# Design review: a nanobody against a HigA antitoxin

The target is a bacterial addiction module antidote protein of the HigA family, the antitoxin half of a toxin–antitoxin pair.

Target sequence: MSRLHNPHPGEILKLEFLDELGMSQNQLARAIGVPPNRIHAIVKGARDITADSDLRLCKFFGLSEGYFLRLQNAYDMMEAKRRIAAQVAKIKPCMAIAE

Starting nanobody sequence: EVQLVESGGGVVQPGGSLRLSCAASGFKFRYATMYWYRQAAGIERELIASIEPVGITNYVDSVKGRFTISRDNSENTMYLQMNSLRAEDTGLYYCARRNLLNLGPPPQPSENDYYWGQGTLVTVSS

Folding the sequences together gives this model.
Amino acid sequence: MSRLHNPHPGEILKLEFLDELGMSQNQLARAIGVPPNRIHAIVKGARDITADSDLRLCKFFGLSEGYFLRLQNAYDMMEAKRRIAAQVAKIKPCMAIAE
Amino acid sequence: EVQLVESGGGVVQPGGSLRLSCAASGFKFRYATMYWYRQAAGIERELIASIEPVGITNYVDSVKGRFTISRDNSENTMYLQMNSLRAEDTGLYYCARRNLLNLGPPPQPSENDYYWGQGTLVTVSS
């Protein structure tokens, strides 16, 4: 069974936003007032989206606050599910314990 | 390039239901926020619902509780389930994706701010 690619929010920032705009990572960093290395690390997937970064990106792109944090959460959840699926499967729901 | 094709429109009585589809191609659908707009005769296009890549939805008040937006990322398709339809819901329904090259001011994006489908007509006849 093939695994679906799990995109880090930095991949989405690059492919859906920067590439569509023809905007460089350095241009984005200047526009939102952060060091360029922050944007480079996010795009490479080496740095997580924080609330600080989300607020700046959402203001710049005209998105609802938390847009990139929600993408980060989806990424983290899928990575964790892939790692601990067997452990989670052993956990009984509270309702299944109650009779 | 970016293509959006709506379907599922038709004529329905008040209180009825319709399900619209938007087939998307030419971009990474699962990465994009998608939108439904509608346009009644003589009125500007009105945003009615949006859905983020992670499935978070937003609706205007006039459709809350009656319309449900959803997406199937494996089929590159967005849906709008419309229940309890009213005469005022009559109009052309468009799916849309933002065109970031032509970002307009937030309160009234121009039609160049989006890639649009051709629209599918919904008529609610009394």
């Amino acid at each position: 069974m093939s695994r679906l690619h799990n995109p880090h929010p930095g991949e989405i920032l690059k492919l859906e936003f920067l590439d569509e705009l023809g905007m460089s990572q350095n241009q984005l960093a200047r526009a939102i007032g952060v060091p360029p290395n922050r944007i480079h690390a996010i795009v490479k997937g080496a740095r997580d989206i924080t609330a600080d970064s989300d607020l700046r990106l959402c203001k710049f792109f005209g998105l609802s606050e938390g847009y990139f944090l929600r993408l980060q959460n989806a990424y983290d959840m899928m990575e964790a599910k892939r790692r601990i699926a067997a452990q989670v499967a052993k956990i009984k729901p509270c309702m299944a314990i109650a009779e | 390039e970016v293509q959006l094709v709506e379907s599922g429109g038709g004529v329905v009585q008040p209180g009825g239901s319709l399900r619209l589809s938007c087939a998307a191609s030419g971009f990474k659908f699962r990465y994009a926020t998608m939108y439904w707009y509608r346009q009644a005769a003589g009125i500007e296009r009105e945003l009615i619902a949006s859905i983020e890549p992670v499935g978070i939805t937003n609706y205007v008040d006039s459709v809350k509780g009656r319309f449900t937006i959803s997406r199937d990322n494996s089929e590159n398709t967005m849906y709008l389930q419309m229940n309890s339809l009213r005469a005022e819901d009559t109009g052309l329904y468009y799916c849309a994706r933002r065109n970031l090259l032509n970002l307009g001011p937030p309160p009234q994006p121009s039609e160049n701010d989006y890639y649009w489908g051709q629209g599918t007509l919904v008529t609610v006849s009394s």

The site on the target is mostly helical. One stretch presents acidic E11, E16 and E20 among hydrophobic I12, L15, F17 and L21, preceded by a loop carrying H5 and P7. Another runs from F60 and F61 through a short loop to Y67, R70, L71 and A74.

Numbering is sequential along each chain and follows no antibody scheme. Every structure here, like every gain, loss or neutral effect, is a computational estimate rather than a measurement. Each candidate is built on the current lead and compared with it, beginning with the starting nanobody.

## 1. I56→Y

With I56→Y in place, the binder is predicted to outbind the starting design by a wide margin. In CDR2, the isoleucine only grazes target R70, whereas tyrosine rests against it. The longer reach probably explains the gain, and an aromatic ring is a good partner for arginine's flat, charged end. This candidate becomes the current lead.

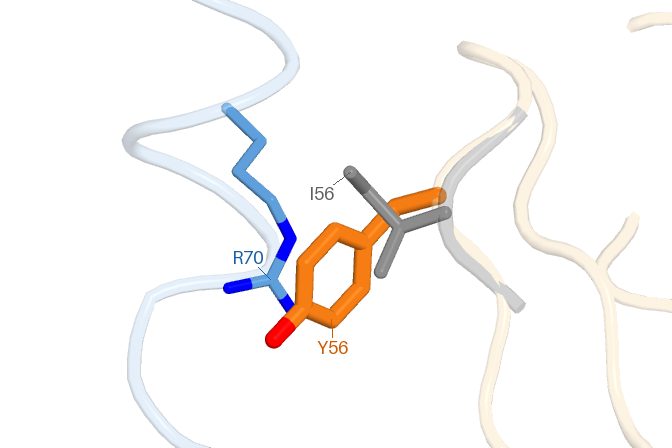
I56→Y beside target R70, with the old side chain in gray, the new one in orange and target residues in blue. Throughout, dashed lines are the polar contacts of just the one model drawn; the text counts only contacts that most of the models share.

## 2. P53→Y

The model's output for P53→Y is essentially unaltered binding. The CDR2 proline lies against target Y67 and L71; tyrosine keeps L71 and trades Y67 for P7. Binder Y31 gains contact with target E16 but loses its hydrogen bond to E11, while binder K28 and R30 let go of target L15 and H5. Gains and losses seem to cancel, and proline stays.

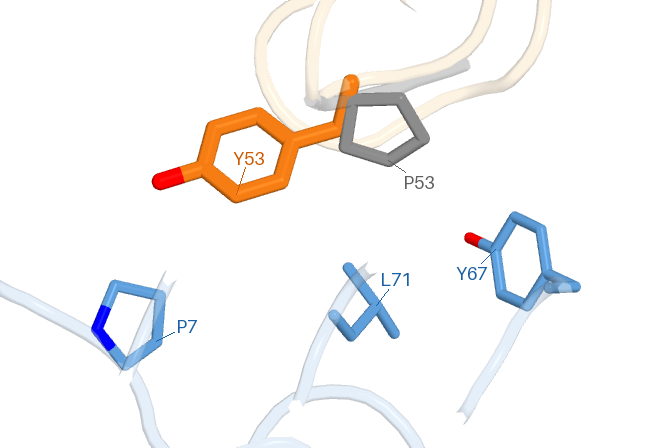
P53→Y with target P7, Y67 and L71.

## 3. Y31→W

According to the structural model, Y31→W decreases binding. The CDR1 tyrosine nestles among target P7, E11, I12 and L15 and hydrogen-bonds to E11. Tryptophan keeps P7 and I12 but exchanges E11 and L15 for E16 and L71. Binder K28, R30 and P53 also lose contacts, suggesting that the larger ring unsettles its neighbors. Tyrosine is retained.

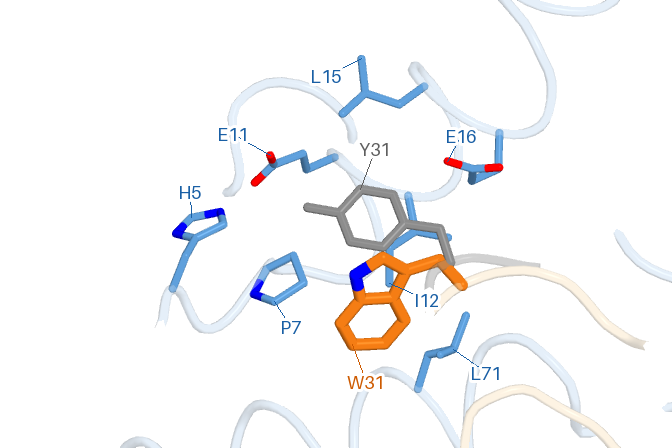
Y31→W among target P7, E11, I12, L15, E16 and L71.

## 4. R30→I

Carrying R30→I, the binder is expected to underperform the current lead. This CDR1 arginine hydrogen-bonds to the backbone of target H5, while isoleucine finds no lasting contact. A shorter, nonpolar side chain presumably gives up that link with nothing to offset it, and the mutation is dropped.

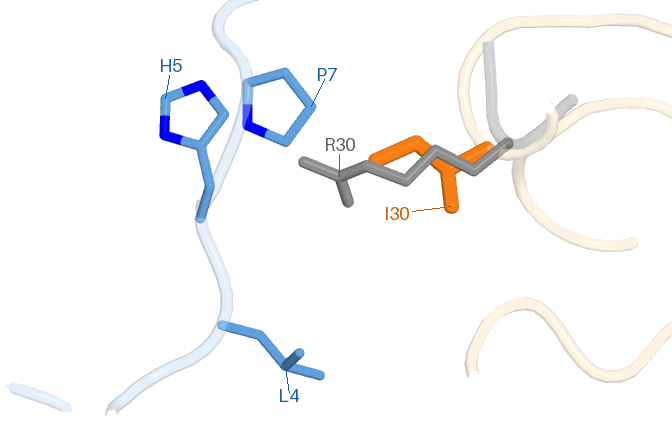
R30→I near target L4, H5 and P7.

## 5. R97→L

For R97→L, the model returns severely impaired binding. From CDR3, the arginine forms salt bridges with target E16 and E20; leucine has no stable partner. Binder Y31 also shifts its packing from target E11 and L15 to E16. Losing the positive charge that faces this acidic pair is the likely cause, and the lead keeps arginine.

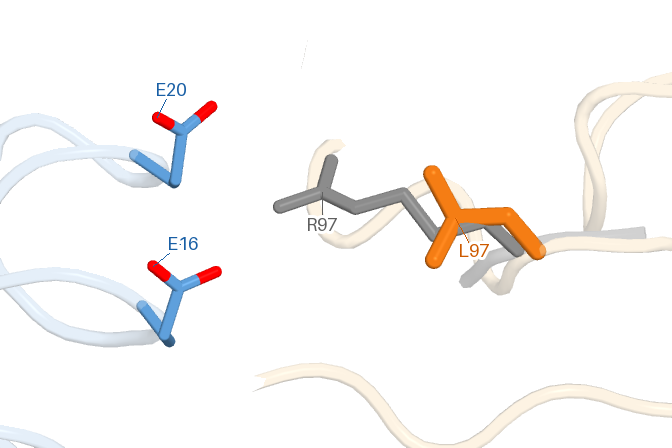
R97→L opposite target E16 and E20.

## 6. E52→N, P53→I and Q108→I

In the model, E52→N, P53→I and Q108→I together sharply decrease binding. In the lead, CDR2 residue E52 makes a salt bridge with target R70 and leans on Y67. Binder P53 meets target Y67 and L71, while Q108 in CDR3 has no persistent contact.

The candidate cannot be placed reliably on the target, so its contacts are unknown. Removing the negative charge is a plausible cause, though the mutations cannot be separated here. None is kept.

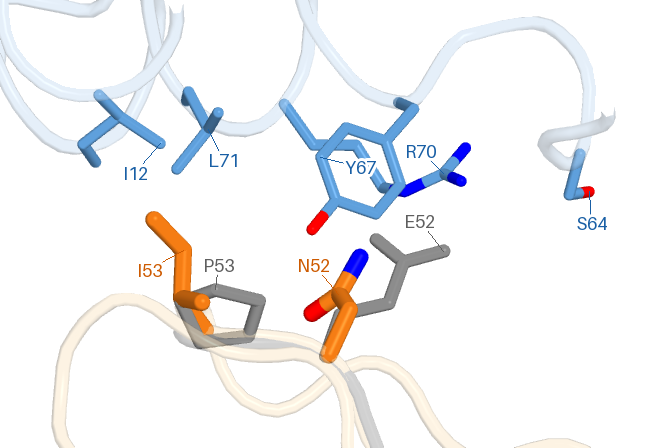
E52→N and P53→I laid onto the earlier design's pose, near target S64, Y67, R70 and L71.

## 7. R30→G, Y56→K and L101→F

With R30→G, Y56→K and L101→F in place, the binder is predicted to roughly match the current lead. Glycine forfeits the hydrogen bond to target H5. Lysine still lies along target R70 but brings a like charge close, and binder V54 loses target A74.

In CDR3, phenylalanine settles against target E20 and L21, which leucine only brushes. That packing may offset the losses, so the individual mutations need not be neutral. The lead is unchanged.

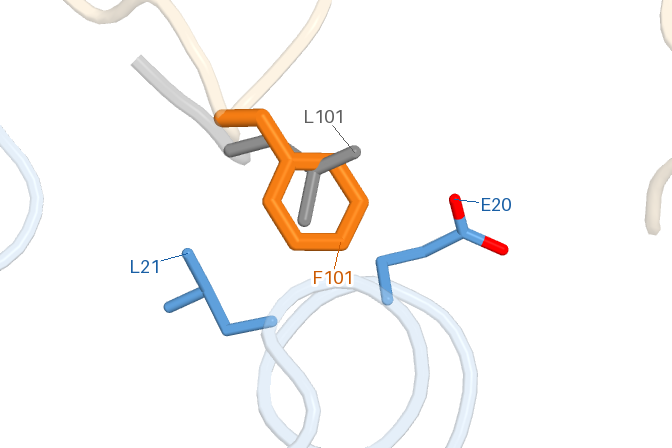
L101→F with target E20 and L21.

## 8. A32→S

The computed result for A32→S is improved binding. The CDR1 alanine makes only glancing contact with target E16, whereas serine hydrogen-bonds to it. The benefit probably comes from offering the carboxylate a donor while adding very little bulk. This candidate, carrying S32 and Y56, becomes the current lead.

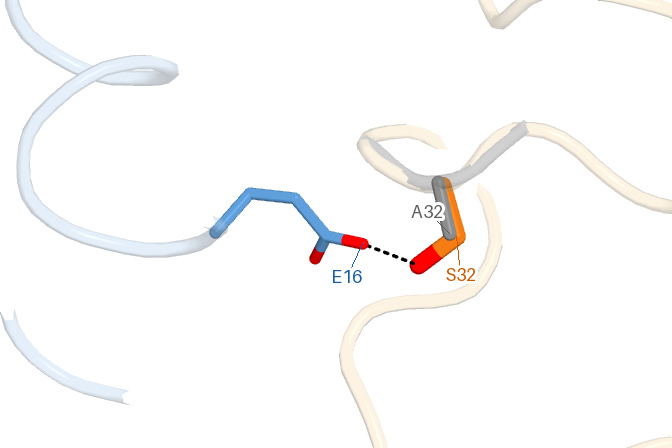
A32→S beside target E16.

## 9. S32→P

According to the model, S32→P greatly decreases binding. Proline touches target E16 but cannot replace serine's hydrogen bond. Binder Y31 also stops packing against target E11, and binder T33 loses its hydrogen bond to target Y67. Proline's constrained backbone may distort this part of CDR1, spreading the damage to either side. Serine stays.

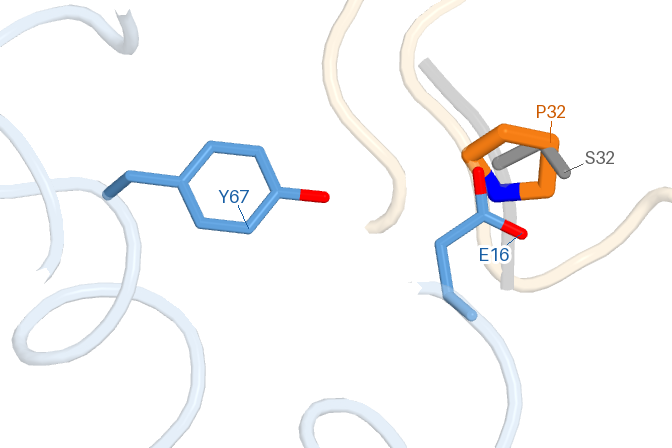
S32→P with target E16 and Y67.

## 10. Y31→T

With Y31→T, predicted binding falls far below that of the current lead. Threonine retains target I12 and hydrogen-bonds to E16, but gives up P7, E11 and L15. Binder K28 and R30 lose their contacts too. New packing of binder P105 and P107 against target F60 and F61 apparently cannot make up for the surface the ring covers. The mutation is set aside.

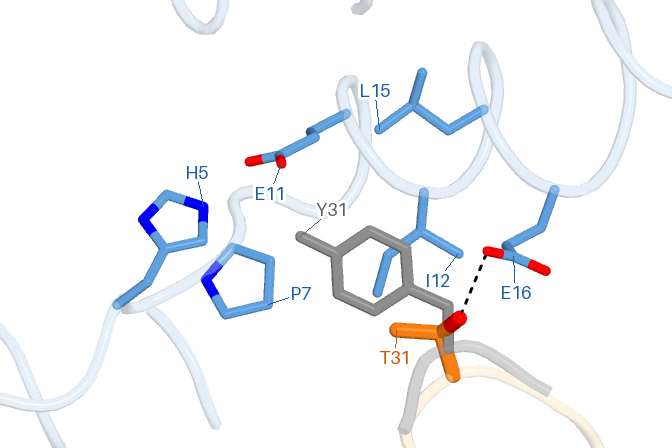
Y31→T among target P7, E11, I12, L15 and E16.

## 11. E52→Q, R97→A and L100→I

Model output for E52→Q, R97→A and L100→I shows heavily impaired binding. The first two remove the charges that pair with target R70 and with target E16 and E20. The third reshapes a CDR3 leucine resting on target F17 and L21. No dependable arrangement of the complex emerges, so blaming the salt bridges is an inference, supported by candidate 5. The lead stands.

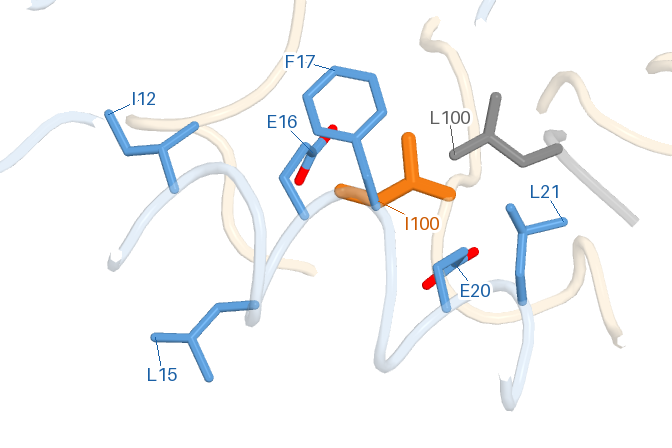
L100→I laid onto the earlier design's pose, near target E16, F17, E20 and L21.

## 12. Y31→F, P53→F and R97→N

As modelled, Y31→F, P53→F and R97→N together cause a large drop in binding. Lacking the hydroxyl, binder F31 has no hydrogen bond to target E11 and contacts only I12 and E16. Binder F53 trades target Y67 for P7, and the asparagine replaces neither of arginine's salt bridges.

Binder K28 moves from target L15 to a salt bridge with E16, while binder S32 and T33 lose their hydrogen bonds. With so much rearranged, no single mutation can take the blame, and none is carried forward.

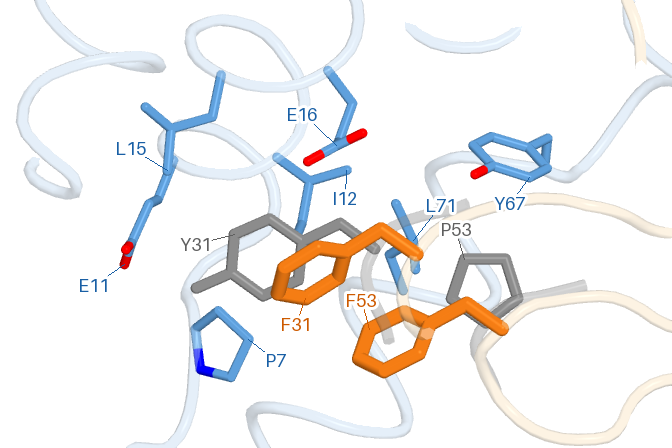
Y31→F and P53→F with target P7, E11, I12, E16, Y67 and L71.

## 13. E52→A

With E52→A alone, the binder is predicted to fall far short of the current lead. Alanine has neither the charge to pair with target R70 nor glutamate's reach toward target Y67, and the model finds no trustworthy placement for the binder. This isolates position 52 as important, although it does not distinguish charge from packing. Glutamate is retained.

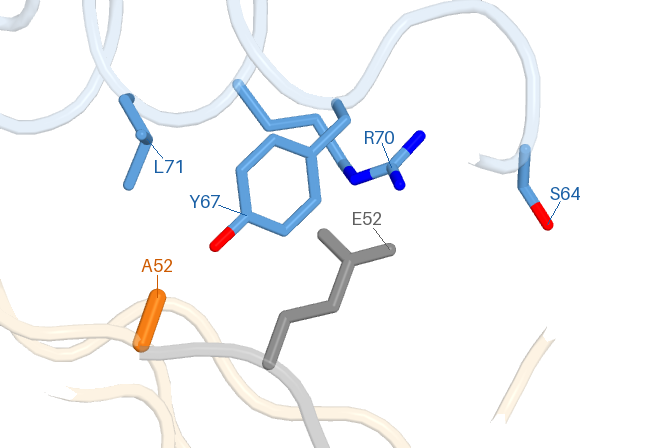
E52→A near target S64, Y67, R70 and L71.

## 14. R30→E, S32→K and V54→I

The prediction for R30→E, S32→K and V54→I is much weaker binding. Glutamate loses the link to target H5, and the CDR2 isoleucine keeps target R70 and A74 but drops L71. Lysine gains salt bridges with target E16 and E20, plus a hydrogen bond to the E16 backbone.

Meanwhile, binder Y31 shifts its packing from target E11 and L15 to E16, and binder K28 leaves target L15. The new charge pairs seem unable to compensate for these disruptions, and the set is discarded.

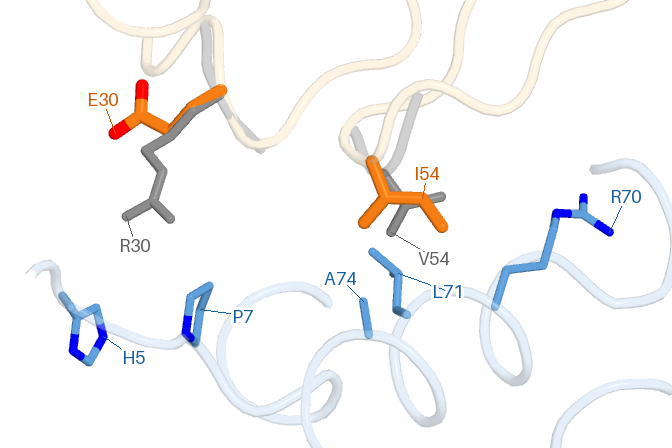
V54→I and R30→E with target H5, P7, R70, L71 and A74.

## 15. Y56→F

According to the structural model, Y56→F leaves binding about the same. Both rings lie against target R70, which suggests that the gain in candidate 1 comes from packing and owes little to the hydroxyl. The lead keeps tyrosine.

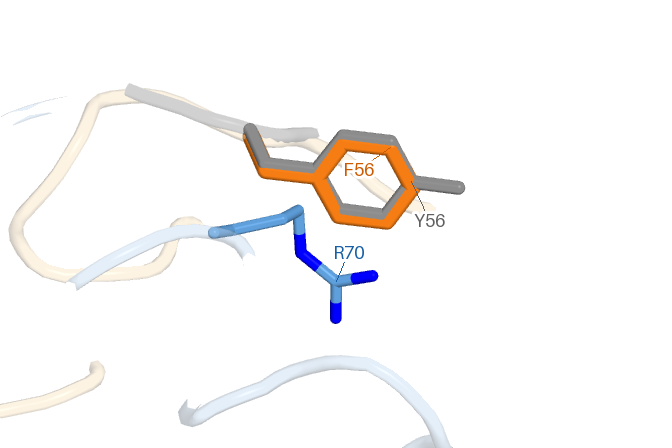
Y56→F beside target R70.

## 16. S32→T

With S32→T in place, the binder is expected to bind less well than the current lead. Threonine hydrogen-bonds to target E16 just as serine does, so the contacts do not explain the decline. Its extra methyl group may fit poorly in CDR1, but that is conjecture. Serine remains.

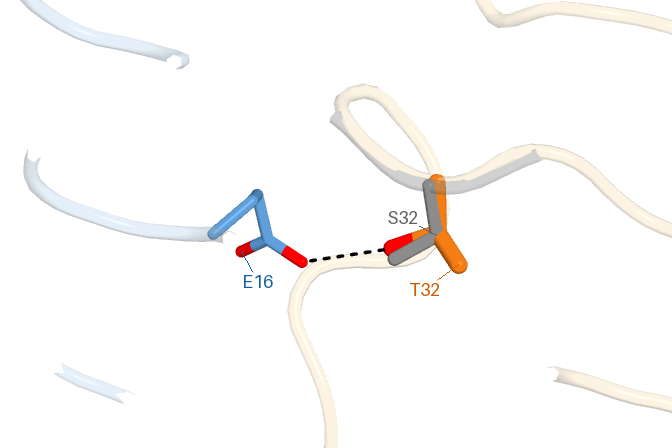
S32→T beside target E16.

## 17. L100→Y

For L100→Y, the model reports essentially unchanged binding. Tyrosine covers target F17 and L21 as leucine does. This hydrophobic patch appears to accept either an aliphatic or an aromatic partner, with no reward for extra size. Leucine stays in the lead.

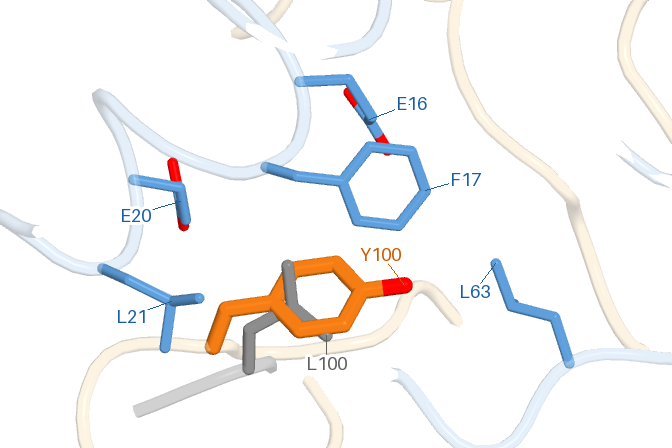
L100→Y with target E16, F17, E20, L21 and L63.

## 18. L101→K, G104→M and E111→L

The model indicates that L101→K, G104→M and E111→L, all in CDR3, together increase binding. Binder position 101 goes from skimming target L21 to skimming E20, while positions 104 and 111 have no sustained target contact before or after.

These contacts do not account for the gain. Adding a lysine and removing a glutamate makes the loop more positive, which might suit the acidic helix, but no mutation can be credited individually. All three are carried forward.

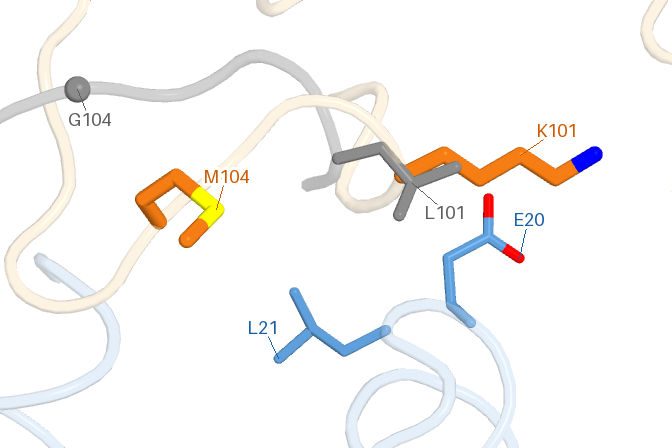
L101→K and G104→M, shown with target E20 and L21.

## The resulting design

Candidate 18 is the best design overall, combining A32→S, I56→Y, L101→K, G104→M and E111→L. It is predicted to bind far better than the starting nanobody, and its interface is modelled with confidence.

Final sequence: EVQLVESGGGVVQPGGSLRLSCAASGFKFRYSTMYWYRQAAGIERELIASIEPVGYTNYVDSVKGRFTISRDNSENTMYLQMNSLRAEDTGLYYCARRNLKNLMPPPQPSLNDYYWGQGTLVTVSS

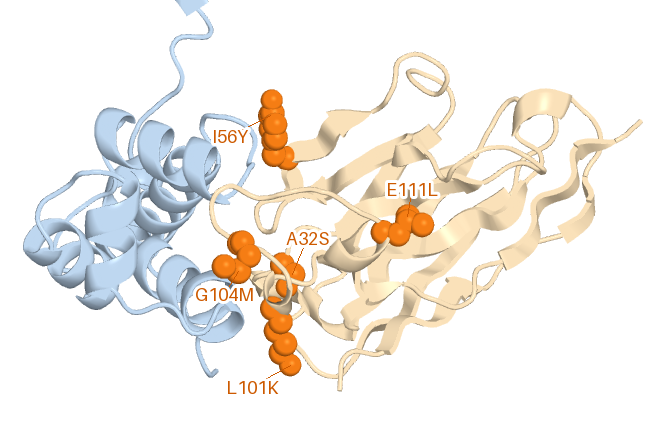
The whole final complex, with the target in pale blue, the binder in pale orange and side chains that differ from the start as orange spheres.

## What this target wants from a binder

The predictions favor complementary charges on both parts of the site: binder R97 against target E16 and E20, and binder E52 against target R70. In CDR1, they favor tyrosine at 31, spanning target P7, E11, I12 and L15, and a small hydrogen-bond donor, serine, at 32. Binder R30 and T33 add hydrogen bonds to target H5 and Y67.

Other binder positions look more tolerant. Tyrosine or phenylalanine at 56 suits target R70, leucine or tyrosine at 100 covers target F17 and L21, and tyrosine can stand in for proline at 53. The CDR3 combination of K101, M104 and L111 is supported only as a set.

The predictions argue against neutralizing binder positions 52 or 97, making 31 larger or smaller, placing proline or threonine at 32, or removing R30 without compensation. New contacts gained while the existing CDR1 contacts come apart bring no predicted benefit.